# Designing a minibinder for a Pseudomonas JAB domain protein

The target is a JAB domain-containing protein from Pseudomonas aeruginosa.

Target sequence: MMAPRMRASTRAATRRDEDLLVQRAIAVLERRMFRHGQDLLCPRRLRQYLRLRLVGKCEEVFAAVFLDAQCRAFAFETLFRGTVNAAPMYARVVVKRALRHNAVGVVVAHNHPSGLATPSQADIAATRQLKAALNLVDIELLDHFVIGRGEPFSIFDAQLL

Starting binder: MRRITLEDLTALFREKYRNYGGSASASYWRRVARAIEKAGRRHGVSEDDLAEFLRRAEDAISQ

All structures here are computed models, and every effect on binding is a prediction that has not been tested at the bench.

## Beside the target's Gln70 and Cys71

Following L12E, the complex shows essentially unchanged predicted binding. Leu12, on the binder's first helix, rests against the target's Gln70. Glutamate only grazes that residue and Cys71, and the binder's Lys16 loses its hydrogen bond to the Gln70 backbone. These contacts appear to matter little, and the starting binder remains the best design so far.

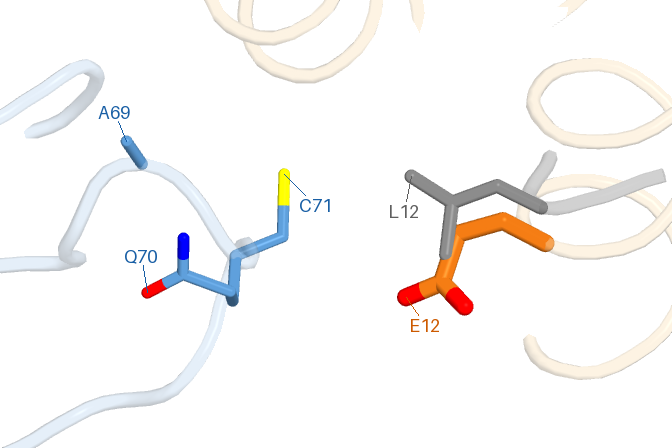
L12E near the target's Ala69, Gln70 and Cys71, with the old side chain gray, the new one orange and target residues blue. These views use one predicted model apiece and draw its polar contacts as dashes; the discussion ignores those that don't recur across predictions.

The I36V form of the binder is predicted to grip the target about as tightly. Ile36, on the second helix, leans on the target's Cys71, which valine, one carbon smaller, hardly reaches. The looser fit has no clear cost or benefit, so isoleucine stays.

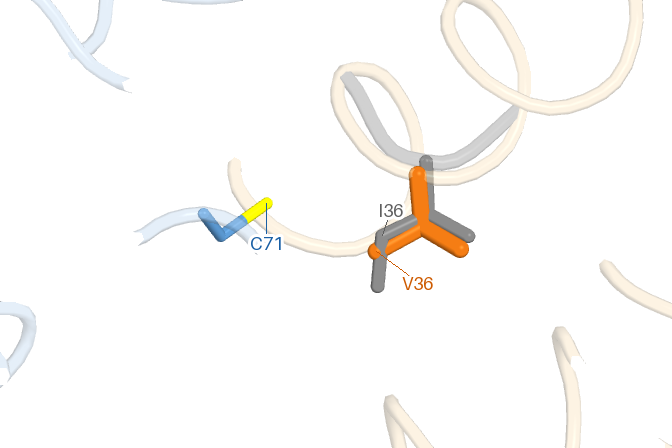
I36V beside the target's Cys71.

## Around the target's Leu142, Asp143 and Asp157

In the models, the R31L variant binds far less strongly than the best design so far. Arg31, on the binder's second helix, lies against the target's Glu140, Leu142 and Phe156, donates a hydrogen bond to the Leu142 backbone, and forms salt bridges with Asp143 and Asp157. Leucine keeps the packing but none of the polar bonds, which suggests that hydrophobic contact is not enough in this acidic spot. Arg31 stays.

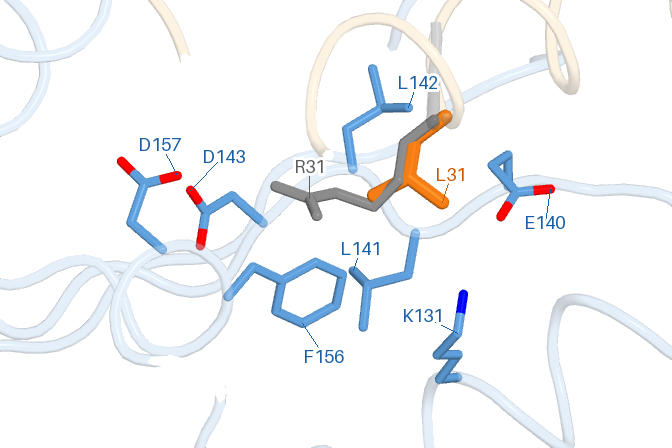
R31L among the target's Glu140, Leu142, Asp143, Phe156 and Asp157.

Following S25R, predicted binding is much the same. Ser25, in the loop between the binder's helices, hydrogen-bonds to the target's Asp157, whereas arginine simply lies against it. The binder's Arg31 and Arg34 also lose their salt bridges, so those alone may not explain why Arg31 matters. The mutation is not kept.

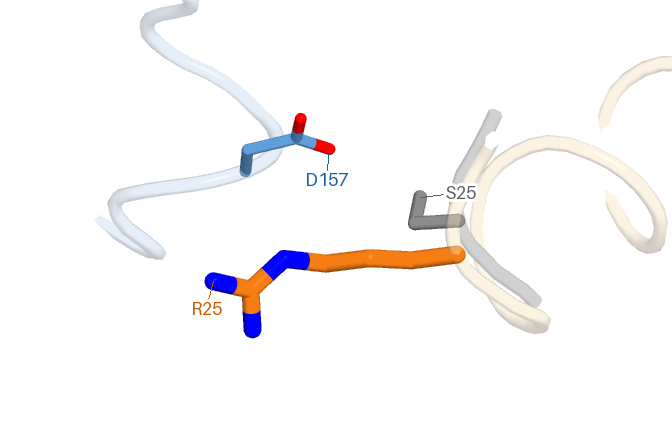
S25R next to the target's Asp157.

The form carrying both R31Q and V32I is expected to grip the target far less tightly, and it is discarded. Gln31 hydrogen-bonds to the target's Glu140 and the Leu141 backbone, but gives up arginine's salt bridges and its bond to the Leu142 backbone. Ile32 settles against the target's Leu41 and Leu142, where valine made little contact. The two effects cannot be separated, though the R31L result makes losing arginine the likelier cause.

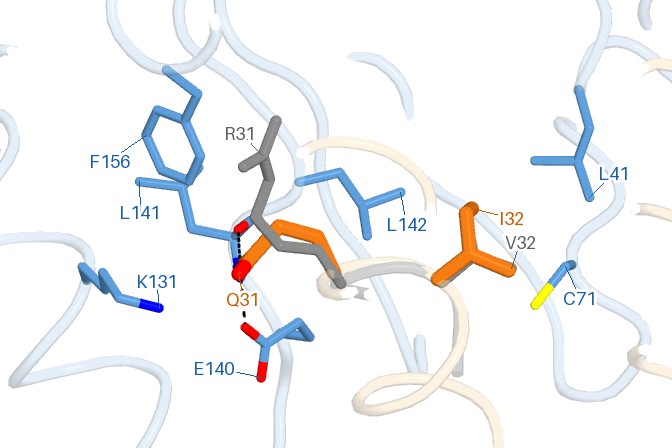
R31Q and V32I with the target's Leu41, Glu140, Leu141, Leu142 and Phe156.

## Along the binder's two helices

It seems from the predictions that the Y20E variant binds about as strongly as the best design so far. Tyr20, on the binder's first helix, covers the target's Leu41 and Cys42, while glutamate holds on to Cys42 only. The ring looks dispensable, but removing it gains nothing, so it stays.

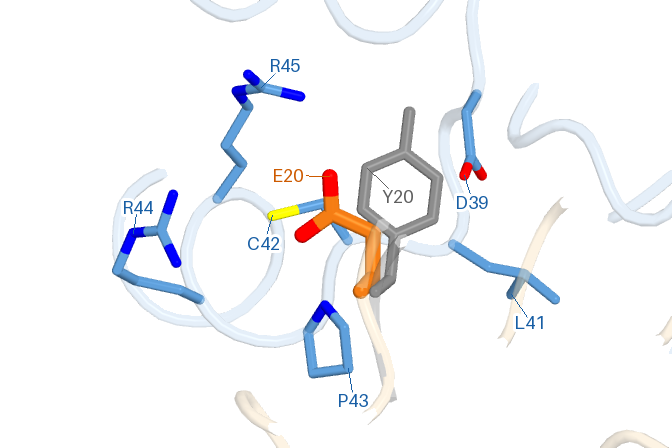
Y20E near the target's Asp39, Leu41, Cys42 and Pro43.

Following R42L, the modeled complex binds about as well as before. Farther along the binder's second helix, Arg42 hydrogen-bonds to the target's Asn102 and the backbones of Ala103 and Asp138, and rests on Val104. Leucine can make none of those bonds and only brushes the surface. Perhaps water competes well for these partners, leaving the bonds with little net value. The mutation is not carried forward.

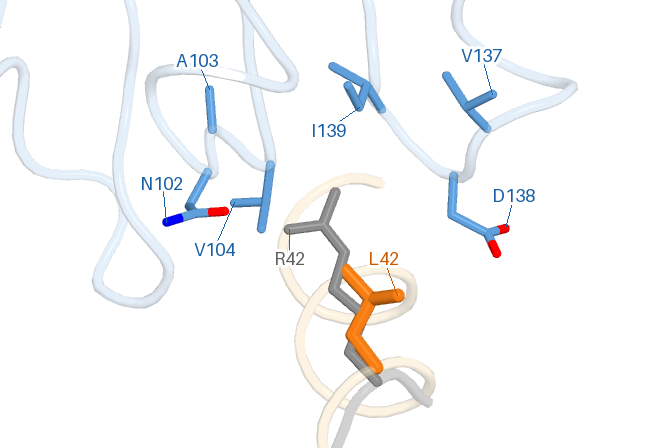
R42L near the target's Asn102, Ala103, Val104 and Asp138.

The form combining L12F and K38G is predicted to hold the target about as tightly, and neither mutation is kept. Phe12 trades the target's Gln70 for Leu41 and Cys71. Glycine removes the binder's Lys38 side chain, with its hydrogen bond to the target's Asn135, its salt bridge to Glu140 and its packing along Asp138 to Glu140. Either both changes matter little, or one offsets the other.

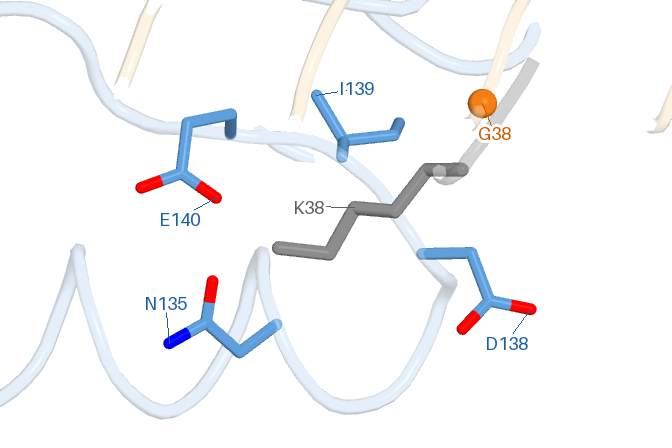
K38G beside the target's Asn135, Asp138, Ile139 and Glu140.

The S23Y variant is predicted to bind less strongly than the best design so far. Ser23, at the end of the binder's first helix, only skims the target's Pro43, Arg44 and Arg47. Tyrosine presses against Cys42 and Arg44. The added contact does not explain the loss, although a bulky ring may fit awkwardly at the end of this helix. The mutation is dropped.

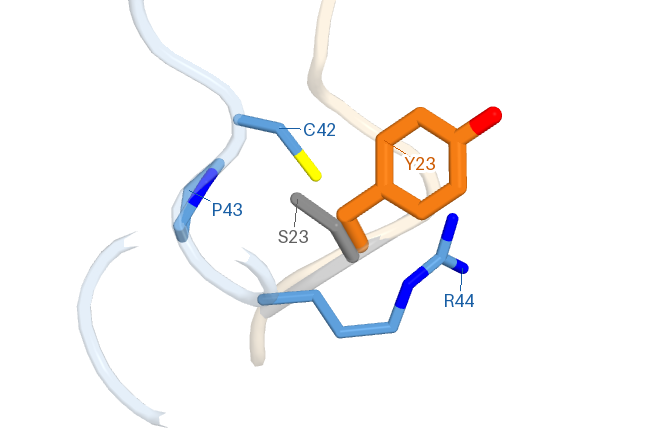
S23Y against the target's Cys42, Pro43 and Arg44.

## Over the target's Glu140 and its neighbors

Following K38Y, computed binding hardly moves. Like the binder's lysine, tyrosine hydrogen-bonds to the target's Asn135 and lies along Asp138, Ile139 and Glu140, but being neutral it forms no salt bridge. A positive charge seems optional here. With no gain, Lys38 stays.

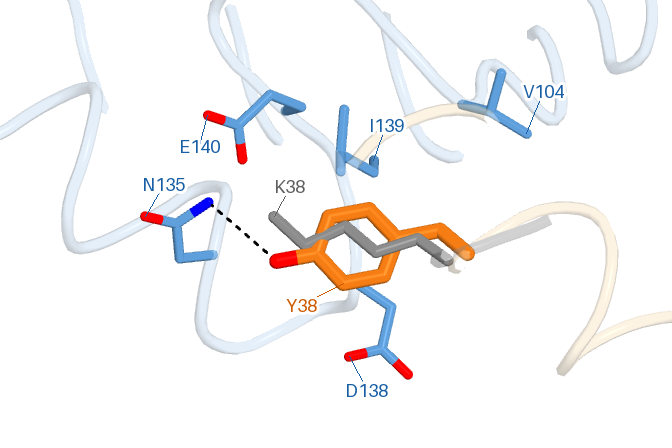
K38Y along the target's Asn135, Asp138, Ile139 and Glu140.

The A35V form is expected to grip the target about as tightly. Ala35, on the binder's second helix, touches the target's Glu140, and valine also reaches Cys71, Val104 and Gly105. There is evidently room for a larger side chain, but these contacts bring no clear benefit, and valine is not adopted.

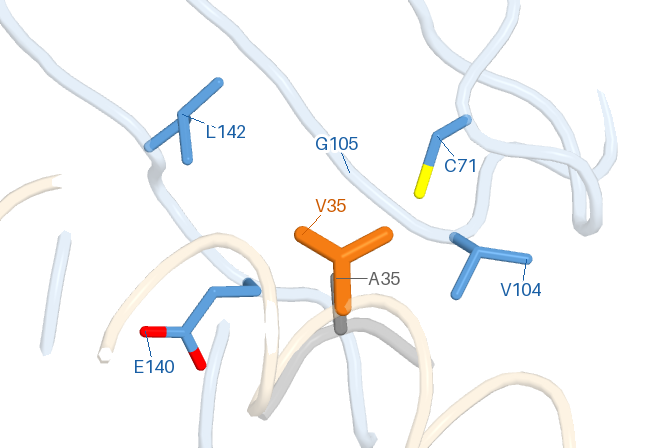
A35V among the target's Cys71, Val104, Gly105, Glu140 and Leu142.

It seems that the variant with L12V and R34N binds about as strongly in the models as the best design so far. Val12 retreats from the target's Gln70. Asn34, on the binder's second helix, still lies against the target's Glu140 but lacks arginine's salt bridge. Neither lost interaction looks essential, and neither mutation is kept.

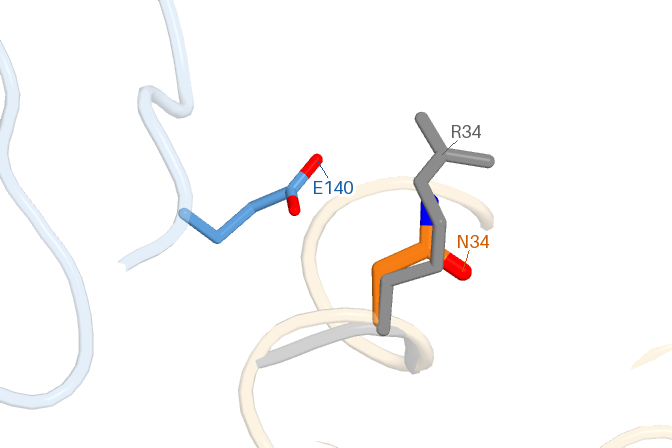
R34N beside the target's Glu140.

Following Y20M and R34E together, the complex shows impaired predicted binding, and the pair is dropped. Met20 covers the target's Leu41 and Cys42 as tyrosine did. Glu34 puts a negative charge next to the target's Glu140, where there had been a salt bridge. Repulsion is the likelier cause, since a neutral residue at position 34 was tolerated, but neither mutation is tested alone.

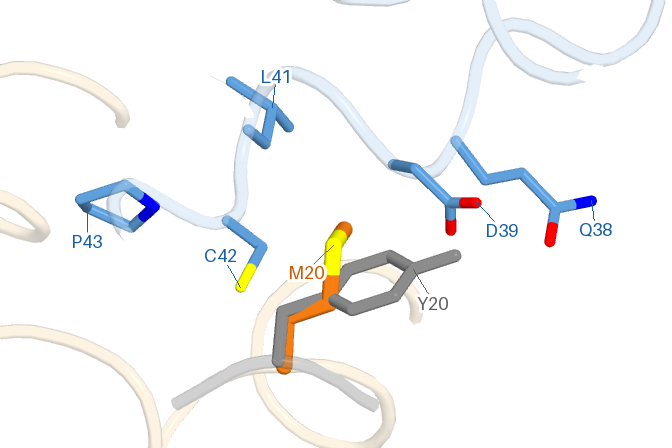
Y20M near the target's Asp39, Leu41, Cys42 and Pro43.

The A35M form is predicted to grip the target more tightly. Methionine keeps alanine's contact with the target's Glu140 and extends to Leu67, Cys71, Val104, Gly105 and Leu142. Of these, valine fell short of Leu67 and Leu142, so the gain probably comes from a long, flexible, nonpolar side chain filling this largely hydrophobic pocket more deeply. This variant becomes the best design so far.

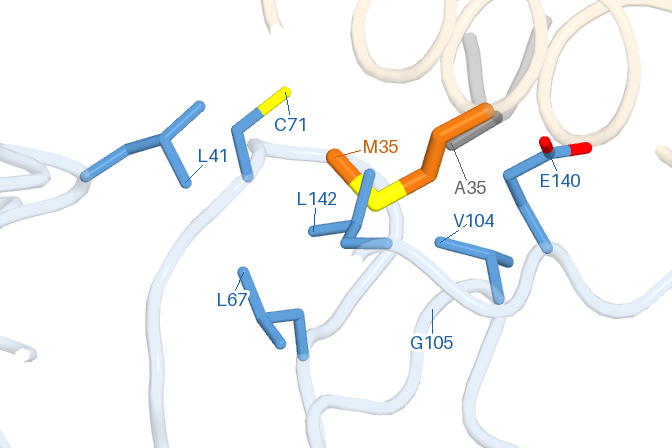
A35M among the target's Leu67, Cys71, Val104, Gly105, Glu140 and Leu142.

## The binder's first helix and the start of its second

With Met35 in place, the variant adding S23D and Y28F is predicted to bind more strongly than the best design so far, and it takes over that role. Where serine made only glancing contact, Asp23 sits against the target's Pro43 and Arg44, and its backbone hydrogen-bonds to Arg47. A negative charge plausibly suits these arginines. Phe28, early in the binder's second helix, keeps tyrosine's contact with the target's Pro43 and adds the hydrophobic Leu41. Either mutation, or both, could account for the gain.

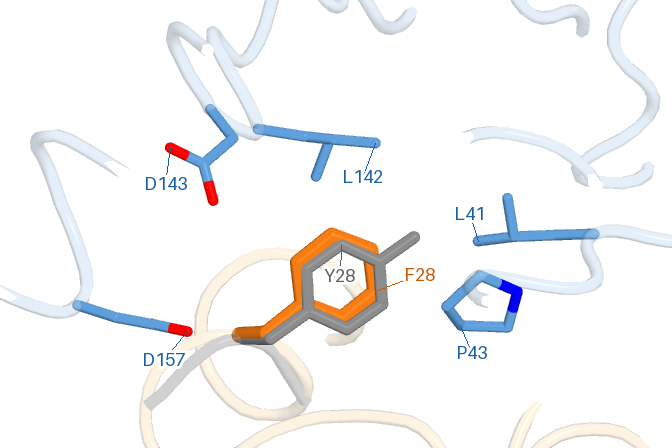
Y28F near the target's Leu41, Pro43 and Leu142.

Following L12Y and F28I, predicted binding is severely impaired. Tyr12 swaps the target's Gln70 for Leu41 while staying on Cys71. Ile28 leaves the target's Leu41 and Pro43 and lies against Asp157, and the binder's Arg31 loses its salt bridges to Asp143 and Asp157. Position 12 accepted a ring earlier, so losing the ring at position 28 is the main suspect, though it is not isolated. Both mutations are discarded.

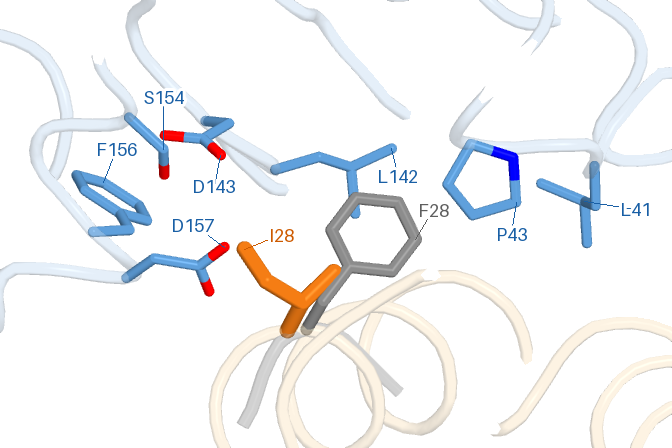
F28I with the target's Leu41, Pro43, Asp143 and Asp157.

The R18E form is expected to grip the target about as tightly. Neither arginine nor glutamate at this position on the binder's first helix makes lasting contact with the target, which probably explains why reversing the charge does so little. Arg18 stays.

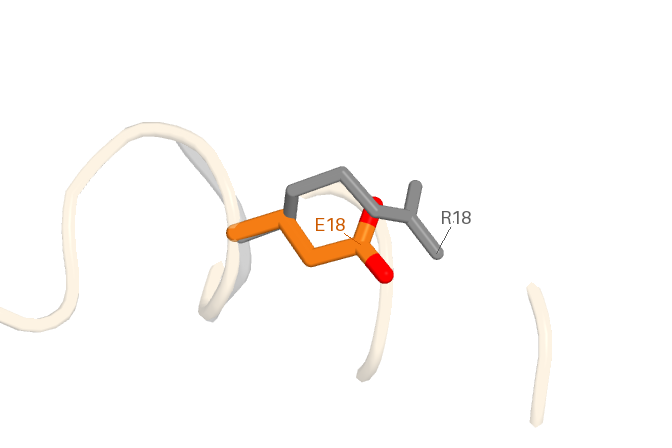
R18E, with no target residue close enough to be drawn.

It seems that the Y20F variant binds about as strongly in the models as the best design so far. By now the binder's Tyr20 hydrogen-bonds to the target's Asp39 and covers Leu41, Cys42 and Pro43. Phenylalanine keeps the packing and loses the hydrogen bond, so the hydroxyl appears to add little. The mutation is not kept.

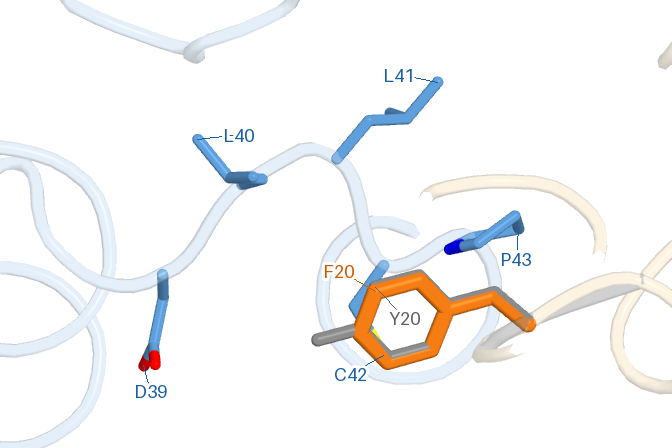
Y20F beside the target's Asp39, Leu41, Cys42 and Pro43.

## What this target wants from a binder

The best design overall carries S23D, Y28F and A35M. It is predicted to bind better than the starting binder, and its interface is modeled with confidence.

Final binder: MRRITLEDLTALFREKYRNYGGDASASFWRRVARMIEKAGRRHGVSEDDLAEFLRRAEDAISQ

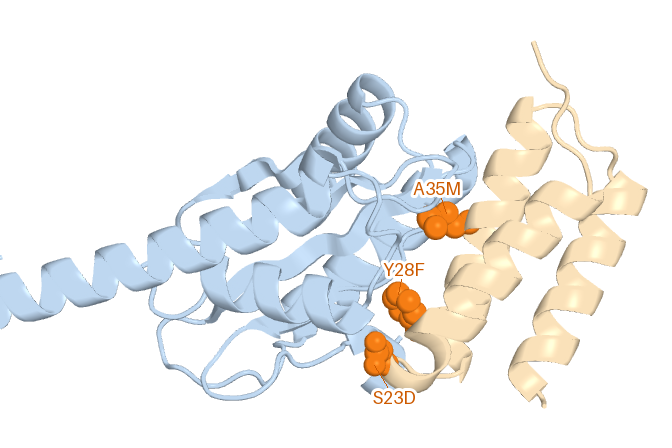
The whole final complex, with the target pale blue, the binder pale orange and the side chains that differ from the start as orange spheres.

The predictions favor an interface anchored on the binder's second helix. Position 31 suits arginine, which can bond to the target's Leu142 backbone while pairing with Asp143 and Asp157. Position 35 suits methionine, long enough to reach the target's Leu67 and Leu142. Phenylalanine at position 28, over the target's Leu41 and Pro43, and aspartate at position 23, near Arg44 and Arg47, are favored as a pair.

The models argue against replacing the binder's Arg31 or putting tyrosine at position 23. Less certainly, since each came with a second mutation, they disfavor isoleucine at position 28 and a negative charge at position 34, beside the target's Glu140.

Binder positions 12, 18, 20, 25, 36, 38 and 42 each accept at least one substitution with little predicted effect, even where hydrogen bonds or salt bridges are lost. They look like the places with the most freedom to vary.